Designing a VH/VL binder against a RelE-family toxin from Corynebacterium

The target is a toxin of the RelE family, from a type II toxin-antitoxin system in Corynebacterium; the sequence used may be one domain of it. Toxins of this family typically cut messenger RNA and so slow protein synthesis. Both the structures and the outcomes described here were computed, not measured. Whether any of these designs really binds is unknown.

Target sequence: MNLRPSVAWQIEFSPRARKAVRRLDKQVQRRLFQVLGDLSRLNDPRVRGKALVGGMSGLWRWRVGDYRVIAEIQDDTVTVLVVDVGHRGEIYR

Starting design, an antibody Fv (VH and VL): VH: QVQLVQSGAEVKKPGASVKVSCKASGYTFTNQYIHWVRQAPGQGLEWMGRIKPTYGVIKYAPRLQDRVTMTRDTSTSTVYMELSSLRSEDTAVYYCASGRGTIEYWGQGTTVTVSS VL: DVVMTQSPLSLPVTLGQPASISCKSSQSLLGRPGKNLLNWFQQRPGQSPRRLIYQASKRAPGVPDRFSGSGSGTDFTLKISRVEAEDVGVYYCLQVVQLPQLFGQGTRLEIK

Predicted starting complex, target first:
């Protein structure tokens, strides 16, 4: 059943984020892409994320187990640009 | 208030490369995509690609991806487009254009002529 | 790729009369939340393009109200209610829903 006539959010990765994803265990990668796929189908991916503050103001984050995905949400082109992925203990430096 | 100023016209021989610059002023360089769009004489507009300087995110048009390179210099608010292995069909006006997600403002254009 | 098809490609119009330009996409341009991601540009002779319409129907700053855009999904129209001499040029639509961003072929508007 097709319940969504509008275009899904496109997911893009920065070079930094792409490199970070390649270094993840396969299980974490599968979980990450499942989470991103779920986000792409939402009307607004912000509803499952948290806005960042300070030096990361304007960015959003989502959880994938012990890992965090940081992205810029671009409404005018319906795009989520993932700028970083990393372990929760390291990514907010 | 927003301006995109491009480098001057170029005449090149087939097989050479050309590098066109685009300097942005009047806004925060880091919050914008810069697109490159070209227009052959008497023809329509062809999107060549875009760069988001903040994150170094680049996307090339598939037709040109083997020959086009886009770079940036954030200290001078300048982006560059280099097209290699030039052919006569690459004769065109090359535009840079900026926007936060779409194309909003256009540079003045740079004429590149490829002839023997 | 999302292919854009404009019609007509050449549009001779009598000064003071209306003009209408069609743009059709090979896929829906309806983005979230419900925005049509279609822009219109004008290129006067010898000049760089300028944006006329964004989100299918919103006029860019400084664009006269004789220009209007309409449509949704795959079918879009740019209208000029009363053509003036300064409106001579080529008009392009652009989809911004998917990369590569593709322009229509252009519609050349001329005064008869």

Residue numbers simply count along each chain as shown, so they won't match standard antibody numbering.

The site is a mixed surface. Target strands supply Gln10, Ile11, Glu12, Glu72, Gln74, Val78, Leu81 and Val83, and the loops around them add Val7, Trp9, Asn43, Asp44 and Asp75 to Thr77. That puts greasy patches right beside acidic residues. In the starting model, VH covered the side with Glu12, Glu72, Leu81 and Val83, while the first CDR loop of VL lay along Val7, Trp9, Arg41 and Asn43. VH Arg50 formed a salt bridge with the target's Glu12. Each design below was compared with the working design, meaning the best one so far.

1. The first edit was K52I in the second CDR of VH. It was expected to reduce affinity greatly, so the starting design stayed in place. VH Lys52 had formed a salt bridge with the target's Glu72 and lain against Leu81. The model didn't place Ile52 reliably, so its contacts can't be read. The likely reason for the drop is charge: isoleucine has none to offer Glu72.

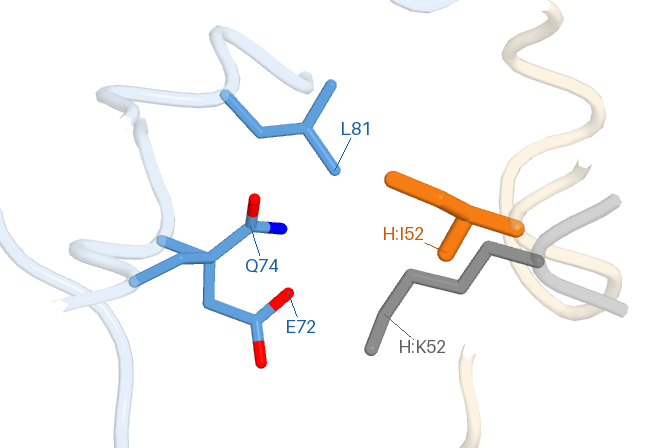
Close-up of VH K52I, with the old side chain in gray, the new one in orange, and target residues Glu72, Gln74 and Leu81 in blue. Dashes in these pictures mark polar contacts in a single prediction; the description keeps to bonds found in a majority of the models.

2. Next came P33L, in the first CDR of VL. This design was expected to be a stronger binder, and it became the working design. VL Pro33 had only grazed the target's Asn43. Leu33 lay against Trp9, Asp44 and Asp75, although neighboring VL Arg32 lost its contact with Val7. The larger side chain probably helped by covering more of the target, Trp9 included.

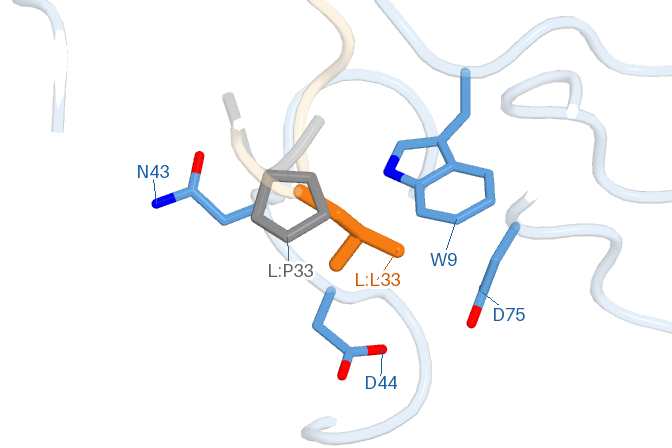
Close-up of VL P33L with target residues Trp9, Asn43, Asp44 and Asp75.

3. S28G + G34I changed two more positions in the same VL loop. Together they were expected to reduce affinity, and neither was kept. VL Ser28 had brushed Pro5 and Val7, and Gly28 brushed only Val7. Position 34 had no lasting contact before or after. Nearby, VL Leu30 gained Pro5, Arg32 gained Val78, and the backbone of Leu33 hydrogen-bonded to Asn43. Those gains make the drop hard to explain from contacts, and the two edits can't be told apart.

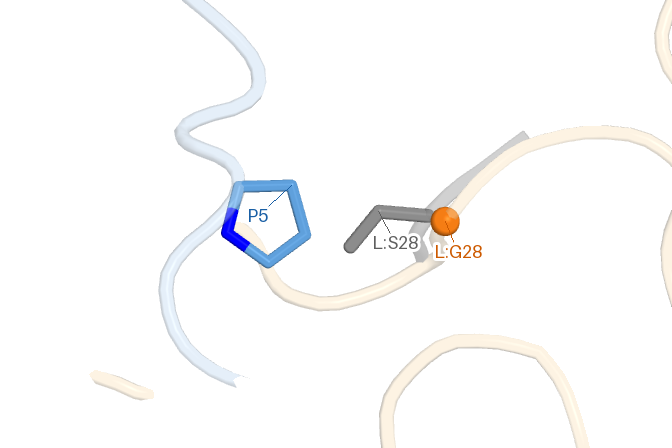
Close-up of VL S28G with target residue Pro5.

4. R32Q + L37A, again in the first CDR of VL, was expected to be a weaker binder than the working design, which didn't change. The side chain of VL Arg32 had hydrogen-bonded to the backbone of the target's Arg41 and rested on Ala8, Trp9, Arg41 and Asn43. Gln32 kept much of that packing and added Val7, but lost the hydrogen bond and the contact with Arg41. VL Leu37 had covered Asp76, Thr77 and Val78, whereas Ala37 merely skimmed Asp76. Both new side chains are smaller, which may account for the lost contact, but the share of each edit is unknown.

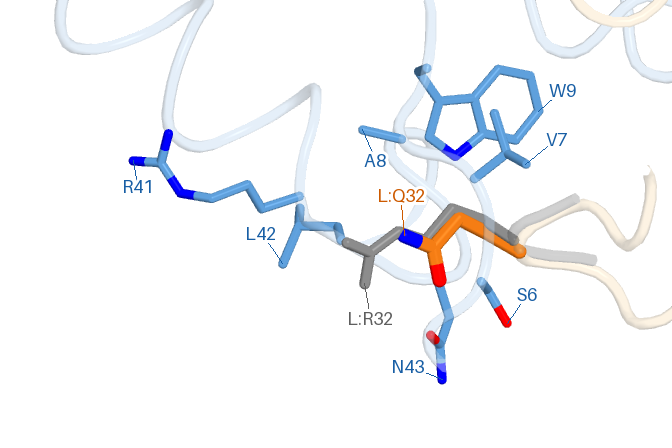
Close-up of VL R32Q with target residues Ser6, Val7, Ala8, Trp9, Arg41, Leu42 and Asn43.

5. G56D in VH + P100L in VL was expected to enhance affinity, and both edits were carried forward. Neither position explains it directly: VH residue 56 only skimmed the target's Pro15 before and after, and VL residue 100 had no steady contact either way. The gains were in neighbors. VH Val57 reached Glu12, VL Arg32 reached Val78, and VL Leu99 settled on Gln10. Which edit mattered remains open.

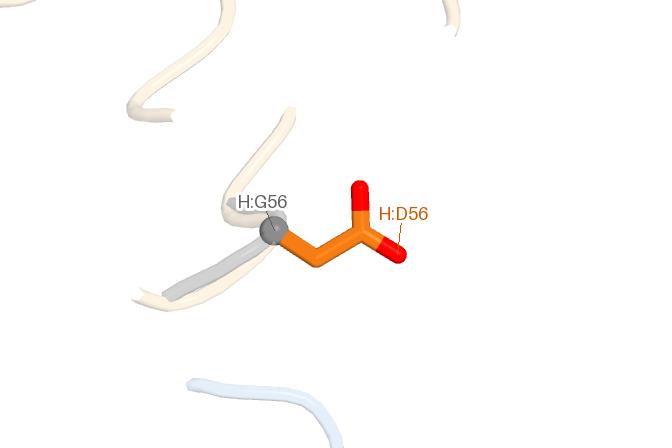
Close-up of VH G56D, where no target residue is close enough to be drawn.

6. Q32E in the first CDR of VH was expected to leave affinity about where it was, so the working design stood. Neither VH Gln32 nor Glu32 made a steady contact with the target. The new negative charge probably sits too far from the target to matter much.

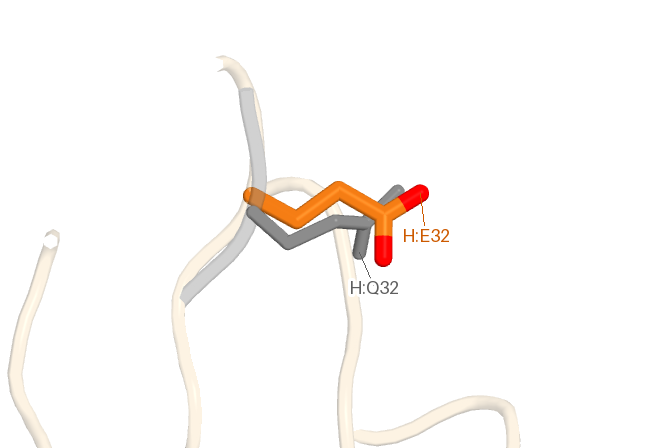
Close-up of VH Q32E, where no target residue is close enough to be drawn.

7. T102G in VH + L33Q in VL was also expected to make little difference, and it was not adopted. VH Thr102 had rested on the target's Asp76, while Gly102 only skimmed Thr77. VL Leu33 had covered Trp9, Asp44 and Asp75; Gln33 held on to Trp9, picked up Asn43 and let the two acids go. The pair suggests some tolerance at both positions, though opposite effects could have canceled.

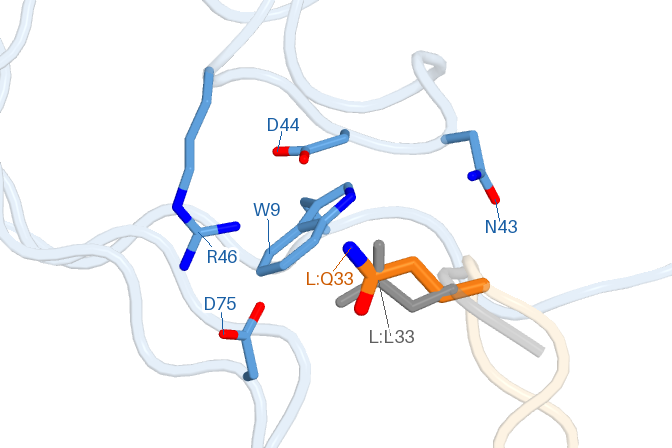
Close-up of VL L33Q with target residues Trp9, Asn43, Asp44, Arg46 and Asp75.

8. Y33H in VH + S28K in VL was expected to bind about as well as the working design, which was retained. VH Tyr33 had packed against the target's Gln74 and hydrogen-bonded to it, but His33 only grazed it. VL Lys28 touched Arg4 and Val7 lightly, where Ser28 had touched Pro5 and Val7. VL Arg32 also lost its contact with Val78. The contacts don't show why these losses cost so little.

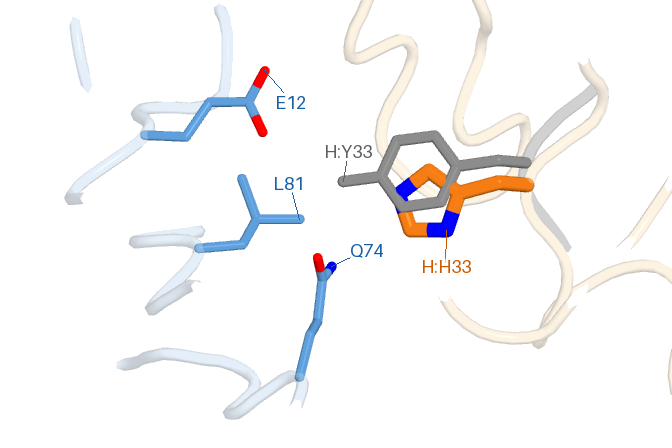
Close-up of VH Y33H with target residues Glu12, Gln74 and Leu81.

9. R32F + L37H returned to two VL positions already tried together. The design was expected to be a weaker binder, and the working design stayed. VL Phe32 kept Trp9 and Asn43 and gained Asp44, but gave up Val7, Ala8, Arg41, Val78 and the hydrogen bond to the backbone of Arg41. His37 did gain a hydrogen bond to the backbone of Asp76. VL Leu33, meanwhile, lost Trp9, Asp44 and Asp75. Phenylalanine can't replace arginine's charge or hydrogen bonding, a likely part of the problem, but His37 may share the blame.

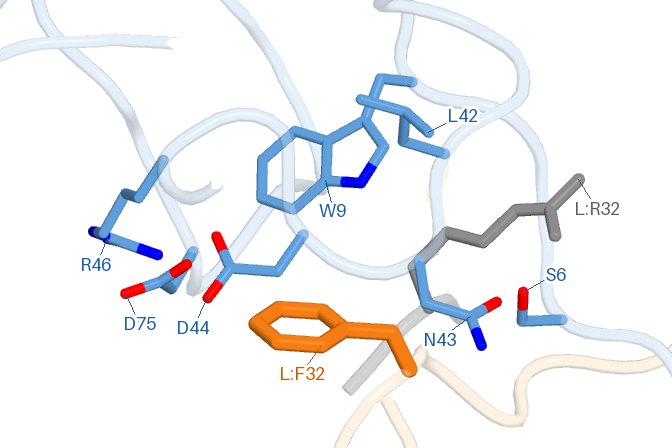
Close-up of VL R32F with target residues Ser6, Trp9, Leu42, Asn43, Asp44, Arg46 and Asp75.

10. G101L in VH + L30Y in VL was expected to reduce affinity, and neither edit went forward. This happened despite added contact. VH Gly101 had just touched Thr77, while Leu101 lay on Gln74 and Asp76. VL Tyr30 kept the backbone-to-backbone hydrogen bond with Val7 and added Arg4 and Ser6. Arg32 and Leu33 of VL gained contacts too. Nothing in the contacts explains the loss.

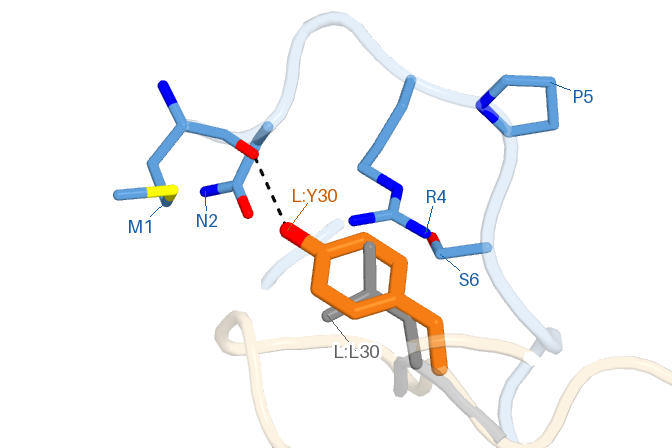
Close-up of VL L30Y with target residues Met1, Asn2, Arg4, Pro5 and Ser6.

11. Y55S, in the second CDR of VH, was expected to be a much weaker binder, and the working design was unchanged. VH Tyr55 had lain across the target's Leu81 and Val83. Ser55 lost both and only brushed Pro15. Serine is small and polar, so it probably leaves that greasy patch uncovered.

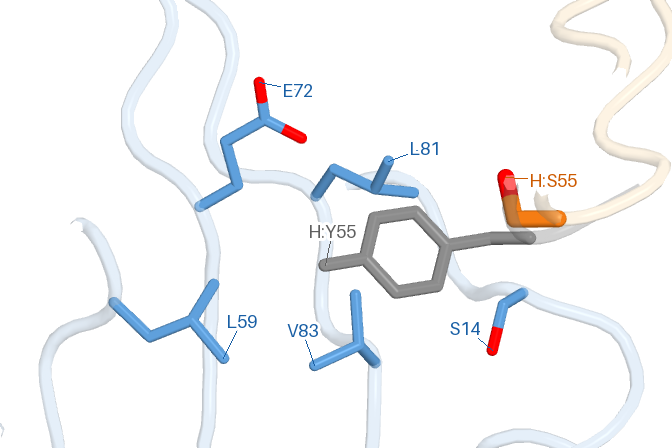
Close-up of VH Y55S with target residues Ser14, Leu59, Glu72, Leu81 and Val83.

12. Y33T tested VH position 33 alone. Affinity was expected to stay about the same, and the edit was not taken up. The hydrogen bond and packing of VH Tyr33 on Gln74 both disappeared, and Thr33 made no steady contact. Tyr33 therefore seems to add little in the model, in line with the earlier histidine pair.

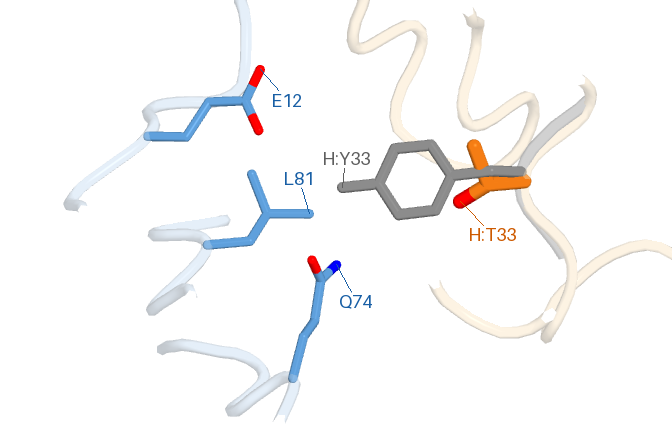
Close-up of VH Y33T with target residues Glu12, Gln74 and Leu81.

13. G31A + A60S, both in VL, was expected to enhance affinity and became the new working design. VL Gly31 had grazed Ser6, Val7 and Val78, while Ala31 settled on Val78. Position 60 made no steady contact in either form. Nearby, the side chain of VL Arg32 gained a hydrogen bond to the backbone of Leu42 but lost Val78, and Leu33 gained packing and a backbone hydrogen bond to Asn43. Alanine's small nonpolar side chain suits Val78, which probably helped, though A60S was never tested alone.

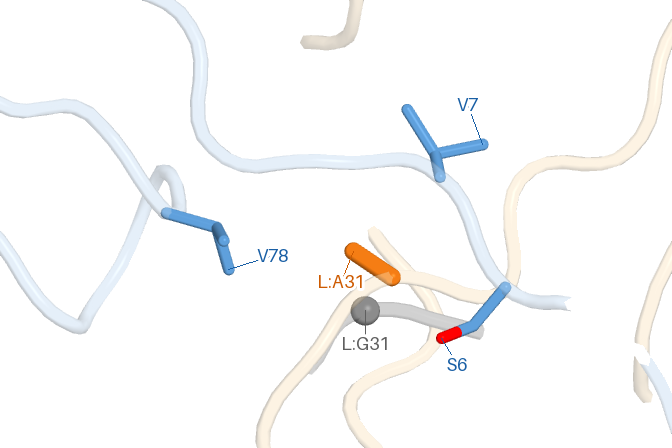
Close-up of VL G31A with target residues Ser6, Val7 and Val78.

14. V57I + I58S, neighbors in the second CDR of VH, was expected to reduce affinity greatly, so the working design was kept. VH Ile57 held the same target residues as Val57: Glu12, Ser14 and Leu81. VH Ile58 had only touched Glu12 lightly, and Ser58 lost even that. Across in VL, Arg32 lost its hydrogen bonds to Ser6, while Ser28 and Leu30 gained contacts. So large a drop isn't explained by these changes, and the edits weren't separated.

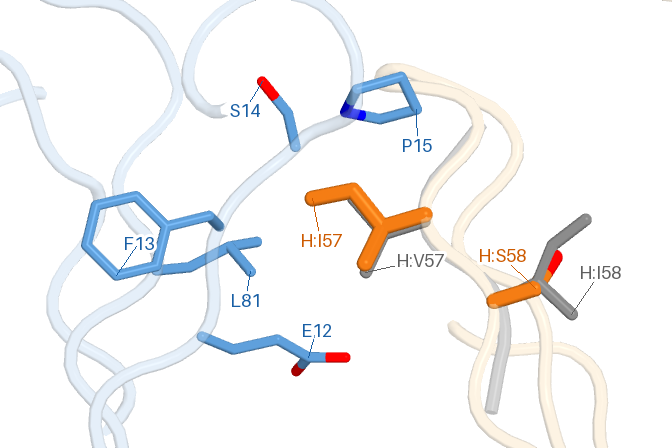
Close-up of VH V57I + I58S with target residues Glu12, Phe13, Ser14, Pro15 and Leu81.

15. F29L in the first CDR of VH was expected to make no real difference, and it was not carried on. Neither side chain made a steady contact with the target. VH Thr102 did gain Asp76, with no clear benefit.

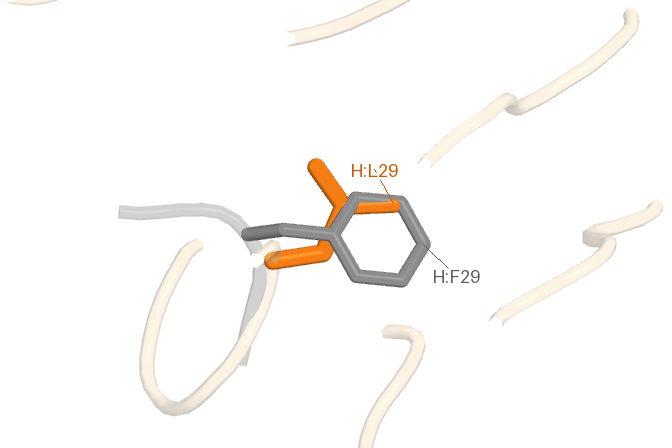
Close-up of VH F29L, where no target residue is close enough to be drawn.

16. V96I, in the third CDR of VL, was likewise expected to leave affinity nearly unchanged, and the working design remained. VL Val96 had skimmed Thr77, and the slightly larger Ile96 rested on it properly. VL Leu37 lost Val78 at the same time, so the gain and the loss may have offset each other.

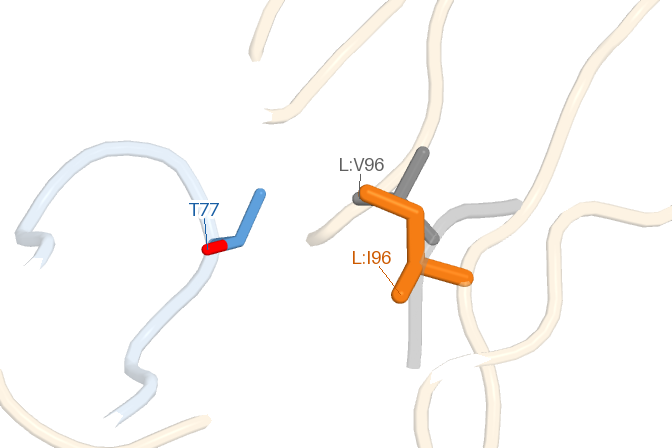
Close-up of VL V96I with target residue Thr77.

17. G101S in VH + L33F in VL was expected to be a weaker binder, and neither edit was retained. VH Ser101 gained Thr77. VL Phe33 kept Trp9 and Asp75 but lost Asn43, with its backbone hydrogen bond, and Asp44. Other contacts slipped as well: VH Tyr55 lost Leu81 and VL Ala31 lost Val78. Phenylalanine's bulk may fit less well here than leucine, but G101S could also have contributed.

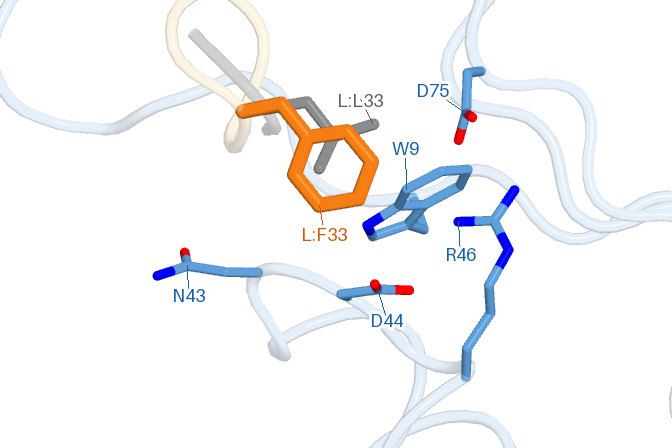
Close-up of VL L33F with target residues Trp9, Asn43, Asp44, Arg46 and Asp75.

18. R32K put the other long, positively charged side chain at VL position 32. It was expected to bind about equally well, and the working design was not replaced. Lys32 kept its hydrogen bonds to Ser6 and to the backbone of Arg41, as well as the backbone pairing with Val7. It lost those to the backbones of Ser6 and Leu42, but gained packing on Leu42 and Val78. Similar length and the same charge probably explain the even result.

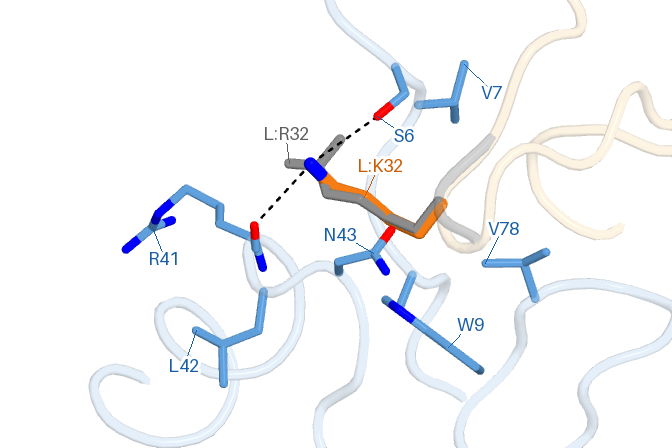
Close-up of VL R32K with target residues Ser6, Val7, Trp9, Arg41, Leu42, Asn43 and Val78.

The best design overall was the one carrying G56D in VH and G31A + P33L + A60S + P100L in VL. It was expected to be a much stronger binder than the starting design.

Final design: VH: QVQLVQSGAEVKKPGASVKVSCKASGYTFTNQYIHWVRQAPGQGLEWMGRIKPTYDVIKYAPRLQDRVTMTRDTSTSTVYMELSSLRSEDTAVYYCASGRGTIEYWGQGTTVTVSS VL: DVVMTQSPLSLPVTLGQPASISCKSSQSLLARLGKNLLNWFQQRPGQSPRRLIYQASKRSPGVPDRFSGSGSGTDFTLKISRVEAEDVGVYYCLQVVQLLQLFGQGTRLEIK

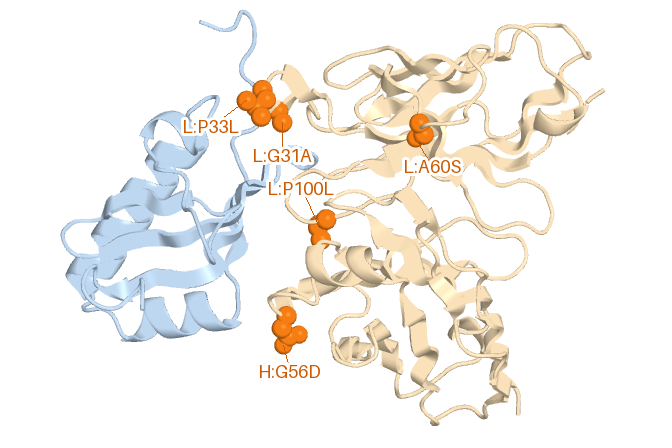
The whole final complex, with the target in pale blue, the binder in pale orange, and side chains that differ from the starting design as orange spheres.

What this target wants from a binder, as far as the predictions go, is charge and greasy cover in the right places. On VH, they favor a positive charge at position 52 facing Glu72, and a large aromatic at 55 over Leu81 and Val83. Arg50, paired with Glu12, looks worth keeping but was never varied. Val57 and Ile58 are best left as a pair, since changing both was costly for reasons the contacts don't show.

On VL, position 32 favors a long, positively charged side chain: lysine matched arginine, while glutamine and phenylalanine did worse, each alongside a change at Leu37. That leaves Leu37 a sensible nonpolar choice against Thr77 and Val78, but not a proven one. At 33, leucine was favored over proline; glutamine held even and phenylalanine fell short, both in pairs. A small alanine at 31 suits Val78, with the caveat that it arrived together with A60S.

VH positions 29, 32 and 33 looked tolerant, as did VL 96, so they offer room for other goals. The things to avoid are losing the charge at VH 52, shrinking VH Tyr55, and counting contacts as if more were always better. Both replacements of VH Gly101 added contact, yet both belonged to pairs predicted to bind less well.